# Substitutions in a minibinder against FliS

The target was the flagellar biosynthesis protein FliS from Aequoribacter fuscus.

Target sequence: MLFKEVTSFLNTWDYHRSNRDIAGKVECVNKAIQILLGLKECLDTDAGGSLAETLSELYDYCIRIIIRANAQNDEQRMREVLFIISELNLAWETIPPSYHNFRSVKS

Starting binder sequence: SDIEELASILSKLKKMLKDSGDDEVKELLEKAEKVLEDPDEPDAMSKMIKLIVKMMKIAIPEEAEAAENN

Structure prediction before any mutation:
Amino acid sequence: MLFKEVTSFLNTWDYHRSNRDIAGKVECVNKAIQILLGLKECLDTDAGGSLAETLSELYDYCIRIIIRANAQNDEQRMREVLFIISELNLAWETIPPSYHNFRSVKS
Amino acid sequence: SDIEELASILSKLKKMLKDSGDDEVKELLEKAEKVLEDPDEPDAMSKMIKLIVKMMKIAIPEEAEAAENN
């Protein structure tokens, strides 16, 4: 799931939250975390240097915020962190492929 | 703590953007330093992450352009 669909995620997560469907809530969160882990794997911190390393650390932080917001049923914080991830991913997509998957494509 | 992790990220951003000369970058860094002076405020974490995001959105294209030009 691409984070371009933040609104769709928020509606689904909120639906499960409102219906006290814990399993559905957790499933949404797990999908979001898998996307973030995928974004981190696309970062080549050895070749991308300090910028890639910094973005990777920021993604790690965002994962923790998602987990906390889900546990606390904090819709506003969930909305904020998902929007932040969306903006970071958009900025990252506008750079040359050499910063993205240079090493993984070549291996 | 979370605020300490964000402070570490901020330190890395300061190094990357130190020579920018961009007034917006300088203002963002000053605001982030002020947030660290009072980390116990209820919205300190939200303010810090938003400032870091803005700085990342500047740093990402600048680093890509510098690398491509060389």

All structures and outcomes described here are unverified computational predictions rather than measurements.

## L13Q and A67Y

Swapping L13Q and A67Y into the starting binder was predicted to leave it a far weaker binder. Originally, L13 in the binder's first helix packed against target T54, and A67 in its third helix lay against target Y99. The variant could not be placed on the target with confidence, so its contacts were unknown. A polar glutamine may have disturbed nonpolar packing, or the bulky tyrosine may have lacked room, but the two effects could not be separated. The starting design was kept.

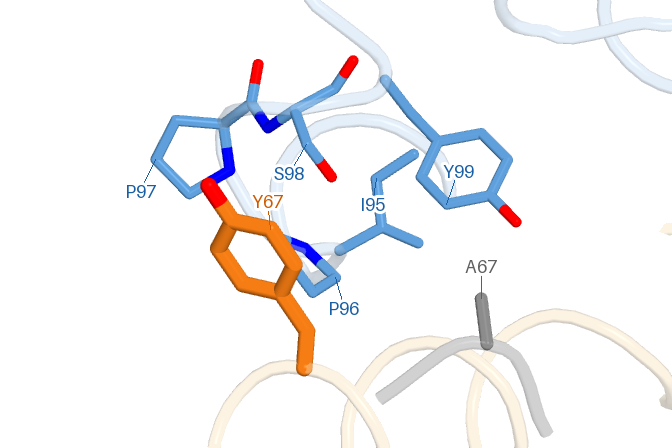
A67Y near target I95, P96 and Y99, with the variant laid onto the earlier design's pose (old side chain gray, new one orange, target residues blue). These views use one predicted model apiece and draw its polar contacts as dashes; only those that persist from model to model count as bonds in the text.

## M45H

The M45H variant's predicted affinity rose above that of the starting design. M45, in the binder's third helix, had simply packed against target Y61. Histidine formed hydrogen bonds to target Y61 and E80 and rested against R77 and E80. Its ring can both pack and form hydrogen bonds, which probably suited this partly polar patch better than methionine did. Binder E5 also gained a salt bridge to target R68, while binder I49 and I52 lost touch with target Y61 and L58, respectively. M45H was carried forward.

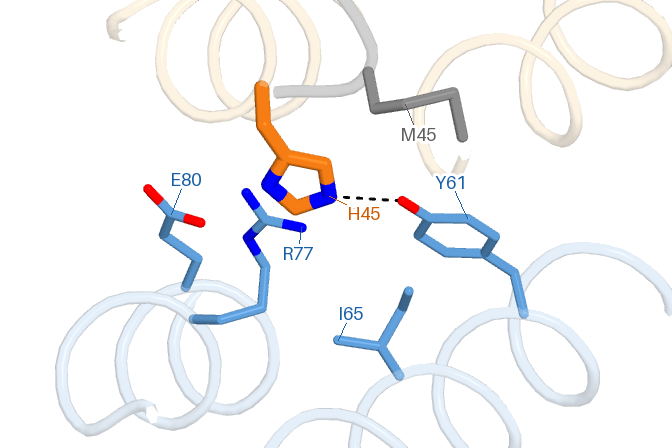
M45H among target Y61, I65, R77 and E80.

## M56P and E63H

Engineered into the best design so far, M56P and E63H greatly loosened predicted binding. Both sat in the binder's third helix, where M56 had packed against target T54, L55 and L88, and E63 against target L51. No reliable bound arrangement emerged for the variant. Proline was the natural suspect, since it lacks the backbone NH that a helix needs and cannot match methionine's reach, but this pair alone could not establish that. Neither substitution was kept.

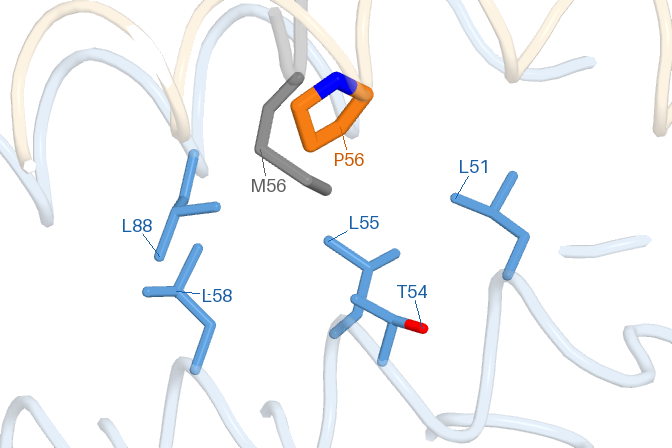
M56P with target L51, T54, L55, L58 and L88.

## E63H

Swapping in E63H alone was expected to leave an about equally good binder. Histidine lay against target L51 just as glutamate had, suggesting that this contact did not depend on charge. Small shifts elsewhere included binder E65 meeting target Y99 and binder I60 leaving target L51. The result pointed to M56P as the cause of the previous variant's large drop. The best design so far remained the one with M45H alone.

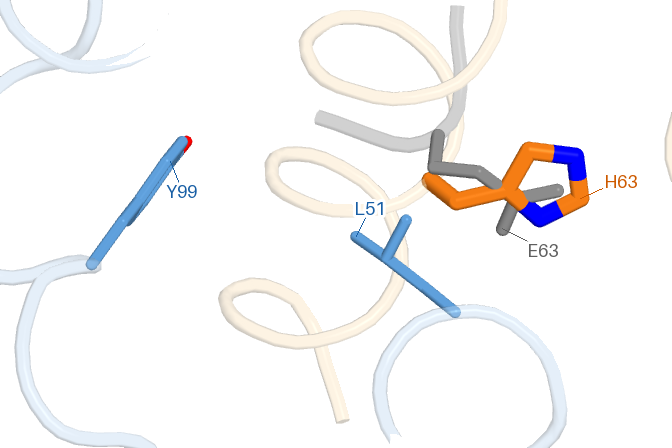
E63H beside target L51 and Y99.

## S46G and E63A

With S46G and E63A, computed affinity stayed roughly level with the best design so far. S46, in the binder's third helix, had only grazed target E80, and glycine made no lasting contact. Alanine at binder position 63 still reached target L51, and neighboring binder A64 picked up target Y99. Neither original side chain appeared essential, although opposing effects could have canceled. The pair was not carried forward.

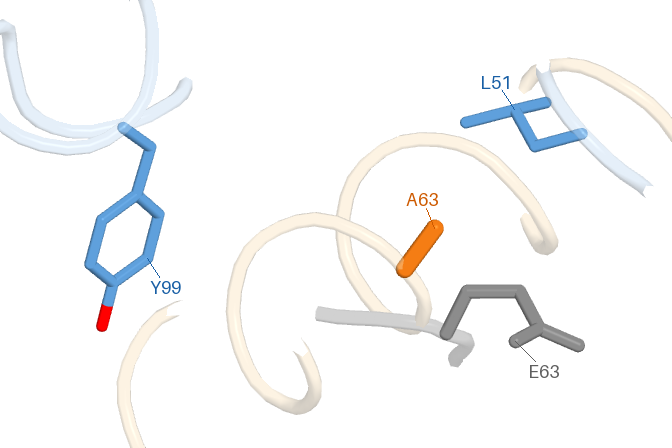
E63A beside target L51 and Y99.

## M16I

Introducing M16I approximately preserved modelled binding. M16, in the binder's first helix, had covered target S50, L51 and T54. The shorter, branched isoleucine kept S50 and L51 but no longer reached T54. A nonpolar side chain against the first two was apparently sufficient. With no clear gain, M16 was retained.

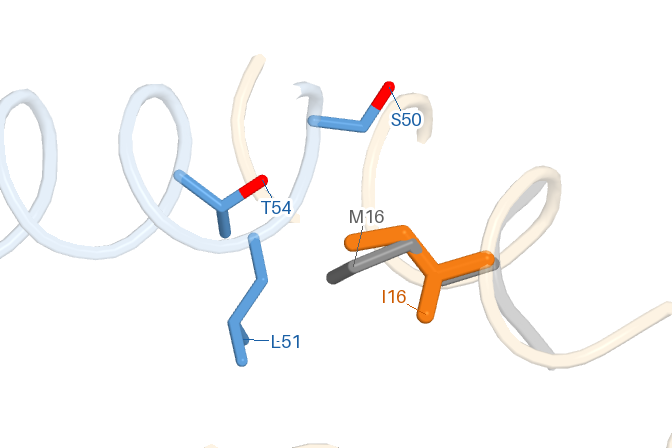
M16I facing target S50, L51 and T54.

## S8K and M56T

Swapping in S8K and M56T was predicted to leave a weaker binder. S8, in the binder's first helix, had formed a hydrogen bond to target E57, whereas lysine found no stable partner despite its complementary charge. At binder position 56, threonine kept target L88 but lost T54 and L55, as might be expected of a short, polar replacement for methionine. Binder H45 also stopped packing against target E80. Either substitution could have been responsible, and both were dropped.

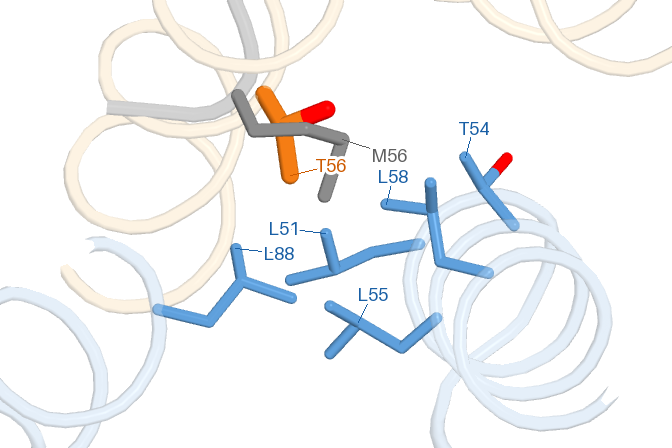
M56T with target L51, T54, L55, L58 and L88.

## L6Y

The L6Y variant's predicted affinity sank far below that of the best design so far. L6, in the binder's first helix, had packed against target Y61. Tyrosine kept that packing and added a hydrogen bond to Y61, but binder H45 lost its own hydrogen bond to the same residue. Binder K12 also lost its salt bridge to target E53, and binder D2 left target I65, although binder I52 regained target L58. The larger ring probably disrupted the arrangement around Y61, costing more than its new bond supplied. L6 was retained.

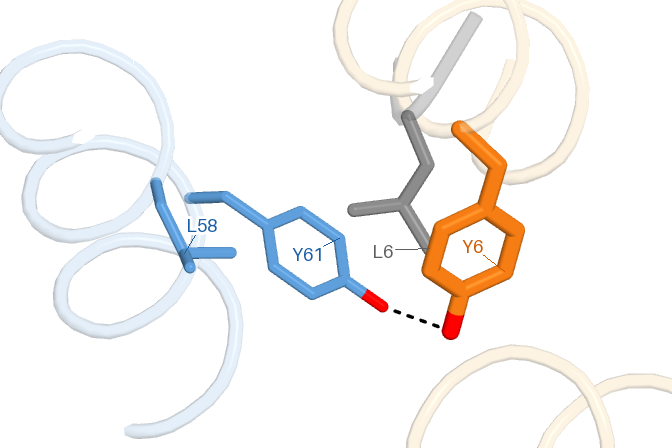
L6Y next to target L58 and Y61.

## M16I and S46D

Built into the best design so far, M16I and S46D loosened computed binding. Binder I16 again touched target S50 and L51 but not T54. Aspartate at binder position 46 put a negative charge close to target E80, which serine had only brushed. Nearby, binder H45 lost its packing on E80, and binder I49 lost target F83. Since M16I alone had changed little, repulsion between D46 and E80 was the likelier cause. The pair was discarded.

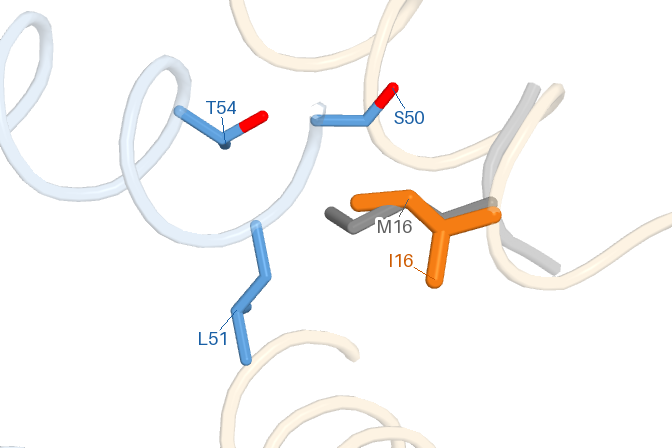
M16I facing target S50, L51 and T54, in the variant that also carried S46D.

## I9V

Swapping in I9V was expected to leave the binder about as good as before. I9, in its first helix, had packed against target E57 and L58. Valine, one carbon smaller, kept only E57, while binder A64 gained a distant contact with target Y99. The reach to L58 from this position seemed dispensable, but trimming it brought no clear benefit, so I9 stayed.

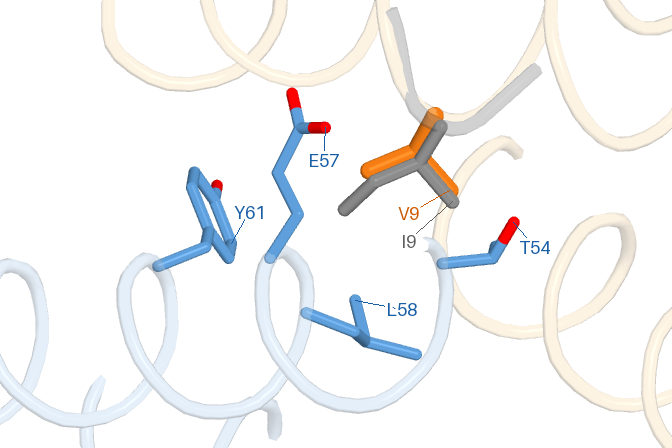
I9V near target T54, E57, L58 and Y61.

## A32S and E63H

With A32S and E63H together, predicted affinity rose above the best design so far. Position 32, in the binder's second helix, had no persistent target contact as either alanine or serine. Binder H63 packed against target L51, as glutamate had. Elsewhere, binder D2 traded target I65 for Y61 and binder I52 gained target L58, while binder E5 lost its salt bridge to target R68 and binder K12 left target T54.

These shifts did not clearly explain the gain. E63H alone had been about neutral, so A32S or the combination may have acted indirectly. Both substitutions were carried forward.

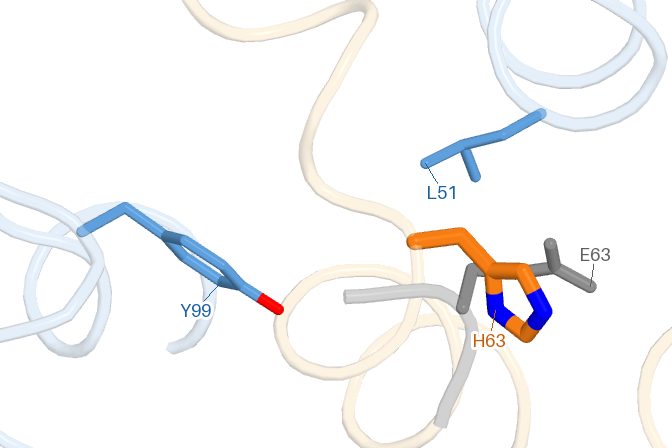
E63H beside target L51 and Y99, in the variant that also carried A32S.

## D2E and I60V

Engineered into the updated design, D2E and I60V weakened modelled binding. At position 2 in the binder's first helix, glutamate kept aspartate's salt bridges to target R68 and R77 and its packing on Y61, and added packing on I65 and R68. At position 60 in the third helix, valine kept target A91 and I95 but lost W92. Losing nonpolar contact with the tryptophan may have outweighed the additions, though neither substitution was tried alone. Both were set aside.

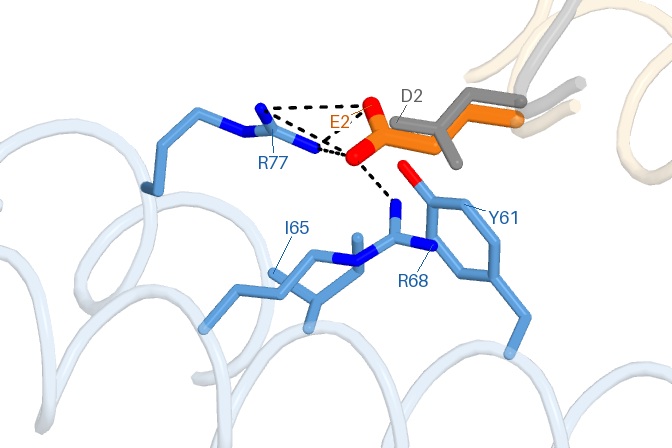
D2E among target Y61, I65, R68 and R77.

## V53I

Swapping in V53I was predicted to leave a weaker binder. In the binder's third helix, isoleucine touched the same target residues as valine: F83, I84 and E87. Farther along that helix, however, binder M56 lost target L88 and binder I60 lost target W92. The extra carbon may have propped the helix away from the target at a spot that valine already filled. V53 was retained.

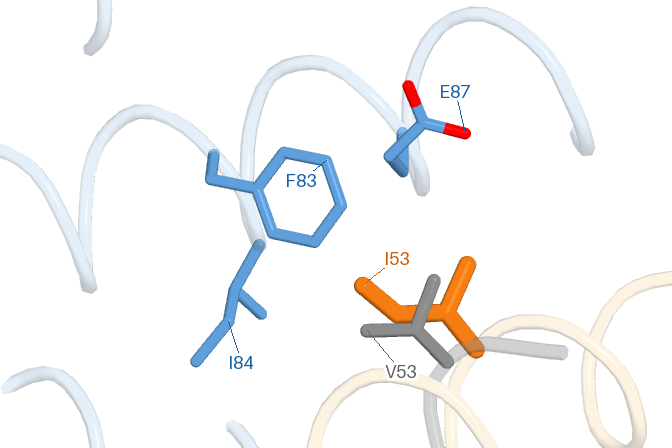
V53I against target F83, I84 and E87.

## E5Q and A59F

The computed affinity of the variant with E5Q and A59F fell below the best design so far. E5, in the binder's first helix, had packed against target Y61 but sat near the like-charged target E57. Glutamine removed that repulsion, kept Y61, and formed hydrogen bonds to target R64 and the backbone of E57. In the binder's third helix, phenylalanine packed against target L51, which A59 had scarcely reached.

Against these local gains, binder H63 lost target L51, binder M56 lost target L88, and binder D2 lost its salt bridge to target R77. Crowding by the ring was plausible, but E5Q could also have contributed. Neither was kept.

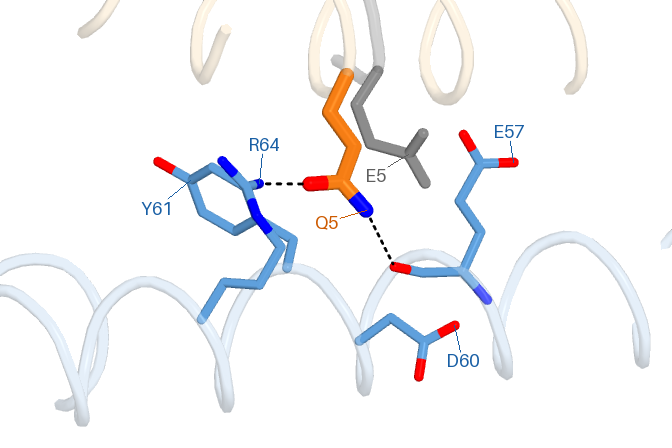
E5Q near target E57, D60, Y61 and R64.

## I52T and A59L

Added to the best design so far, I52T and A59L loosened predicted binding. Both lay in the binder's third helix. Threonine still touched target L58, but offered that leucine a smaller, more polar surface than isoleucine had. L59 made the contact with target L51 that alanine had barely managed. Binder E68 gained a hydrogen bond to target Y99, while binder S8 lost its bond to target E57 and binder D2 shifted from target Y61 to I65.

Both variants that enlarged A59 had now fared worse, hinting at limited room, although each carried a second substitution. This pair was dropped too.

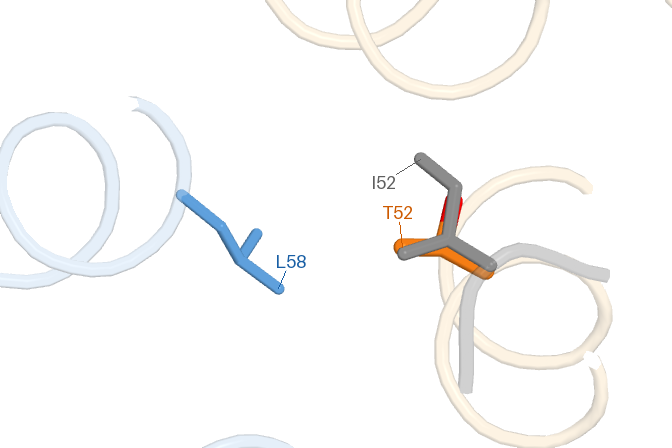
I52T against target L58.

## I49V and E68A

Swapping in I49V and E68A was predicted to leave a stronger binder. In the binder's third helix, valine kept all of isoleucine's contacts, with target E80, F83 and I84. Position 68, near the end of that helix, made no sustained target contact before or after. Binder H45 regained packing on target E80 and binder K12 on target T54, while binder A64 lost target I95. The smaller valine may have let the helix sit closer, or alanine may have favored helical structure, but neither substitution was isolated. Both were carried forward.

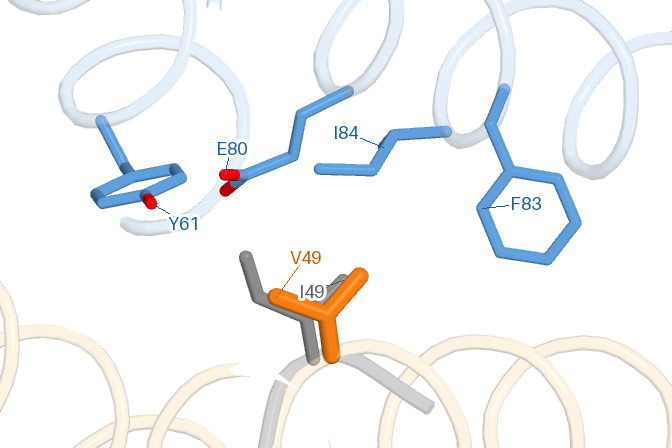
I49V near target Y61, E80, F83 and I84.

## The resulting design

The best design overall carried A32S, M45H, I49V, E63H and E68A. It was predicted to bind far better than the starting design, and its interface was modelled with confidence.

Final binder sequence: SDIEELASILSKLKKMLKDSGDDEVKELLEKSEKVLEDPDEPDAHSKMVKLIVKMMKIAIPEHAEAAANN

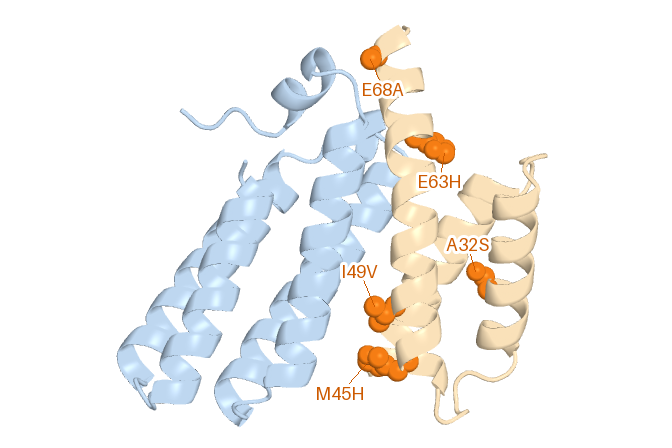
The whole final complex, with the target pale blue, the binder pale orange and the side chains that differ from the start as orange spheres.

## What the predictions favor against FliS

The predictions favored nonpolar side chains of closely matched size along the binder's third helix. Binder V49 and V53 covered target F83 and I84, I52 met L58, M56 reached L51, L55, L58 and L88, and I60 lay against L51, A91, W92 and I95. From the first helix, binder L6, I9, L13 and M16 added packing on target Y61, L58, T54 and L51. Modest trimming was tolerated at binder positions 9 and 16, and position 63 accepted quite different side chains.

Around this core, the predictions favored complementary polar groups. The clearest single gain was histidine at binder position 45, hydrogen-bonded to target Y61 and E80. Acidic binder D2 paired with target R68 and R77, and E5 with R64. Basic binder K12 paired with target E53 and E57, and K57 with E87, while binder S8 formed a hydrogen bond to target E57.

The predictions argued against tyrosine at binder position 6, isoleucine at 53, proline at 56 and a negative charge at 46 beside target E80. On the weaker evidence of paired substitutions, they also discouraged shrinking M56 or I60, making L13 or I52 polar, and enlarging A59 or A67. A new local contact was generally not favored when established contacts elsewhere were lost with it.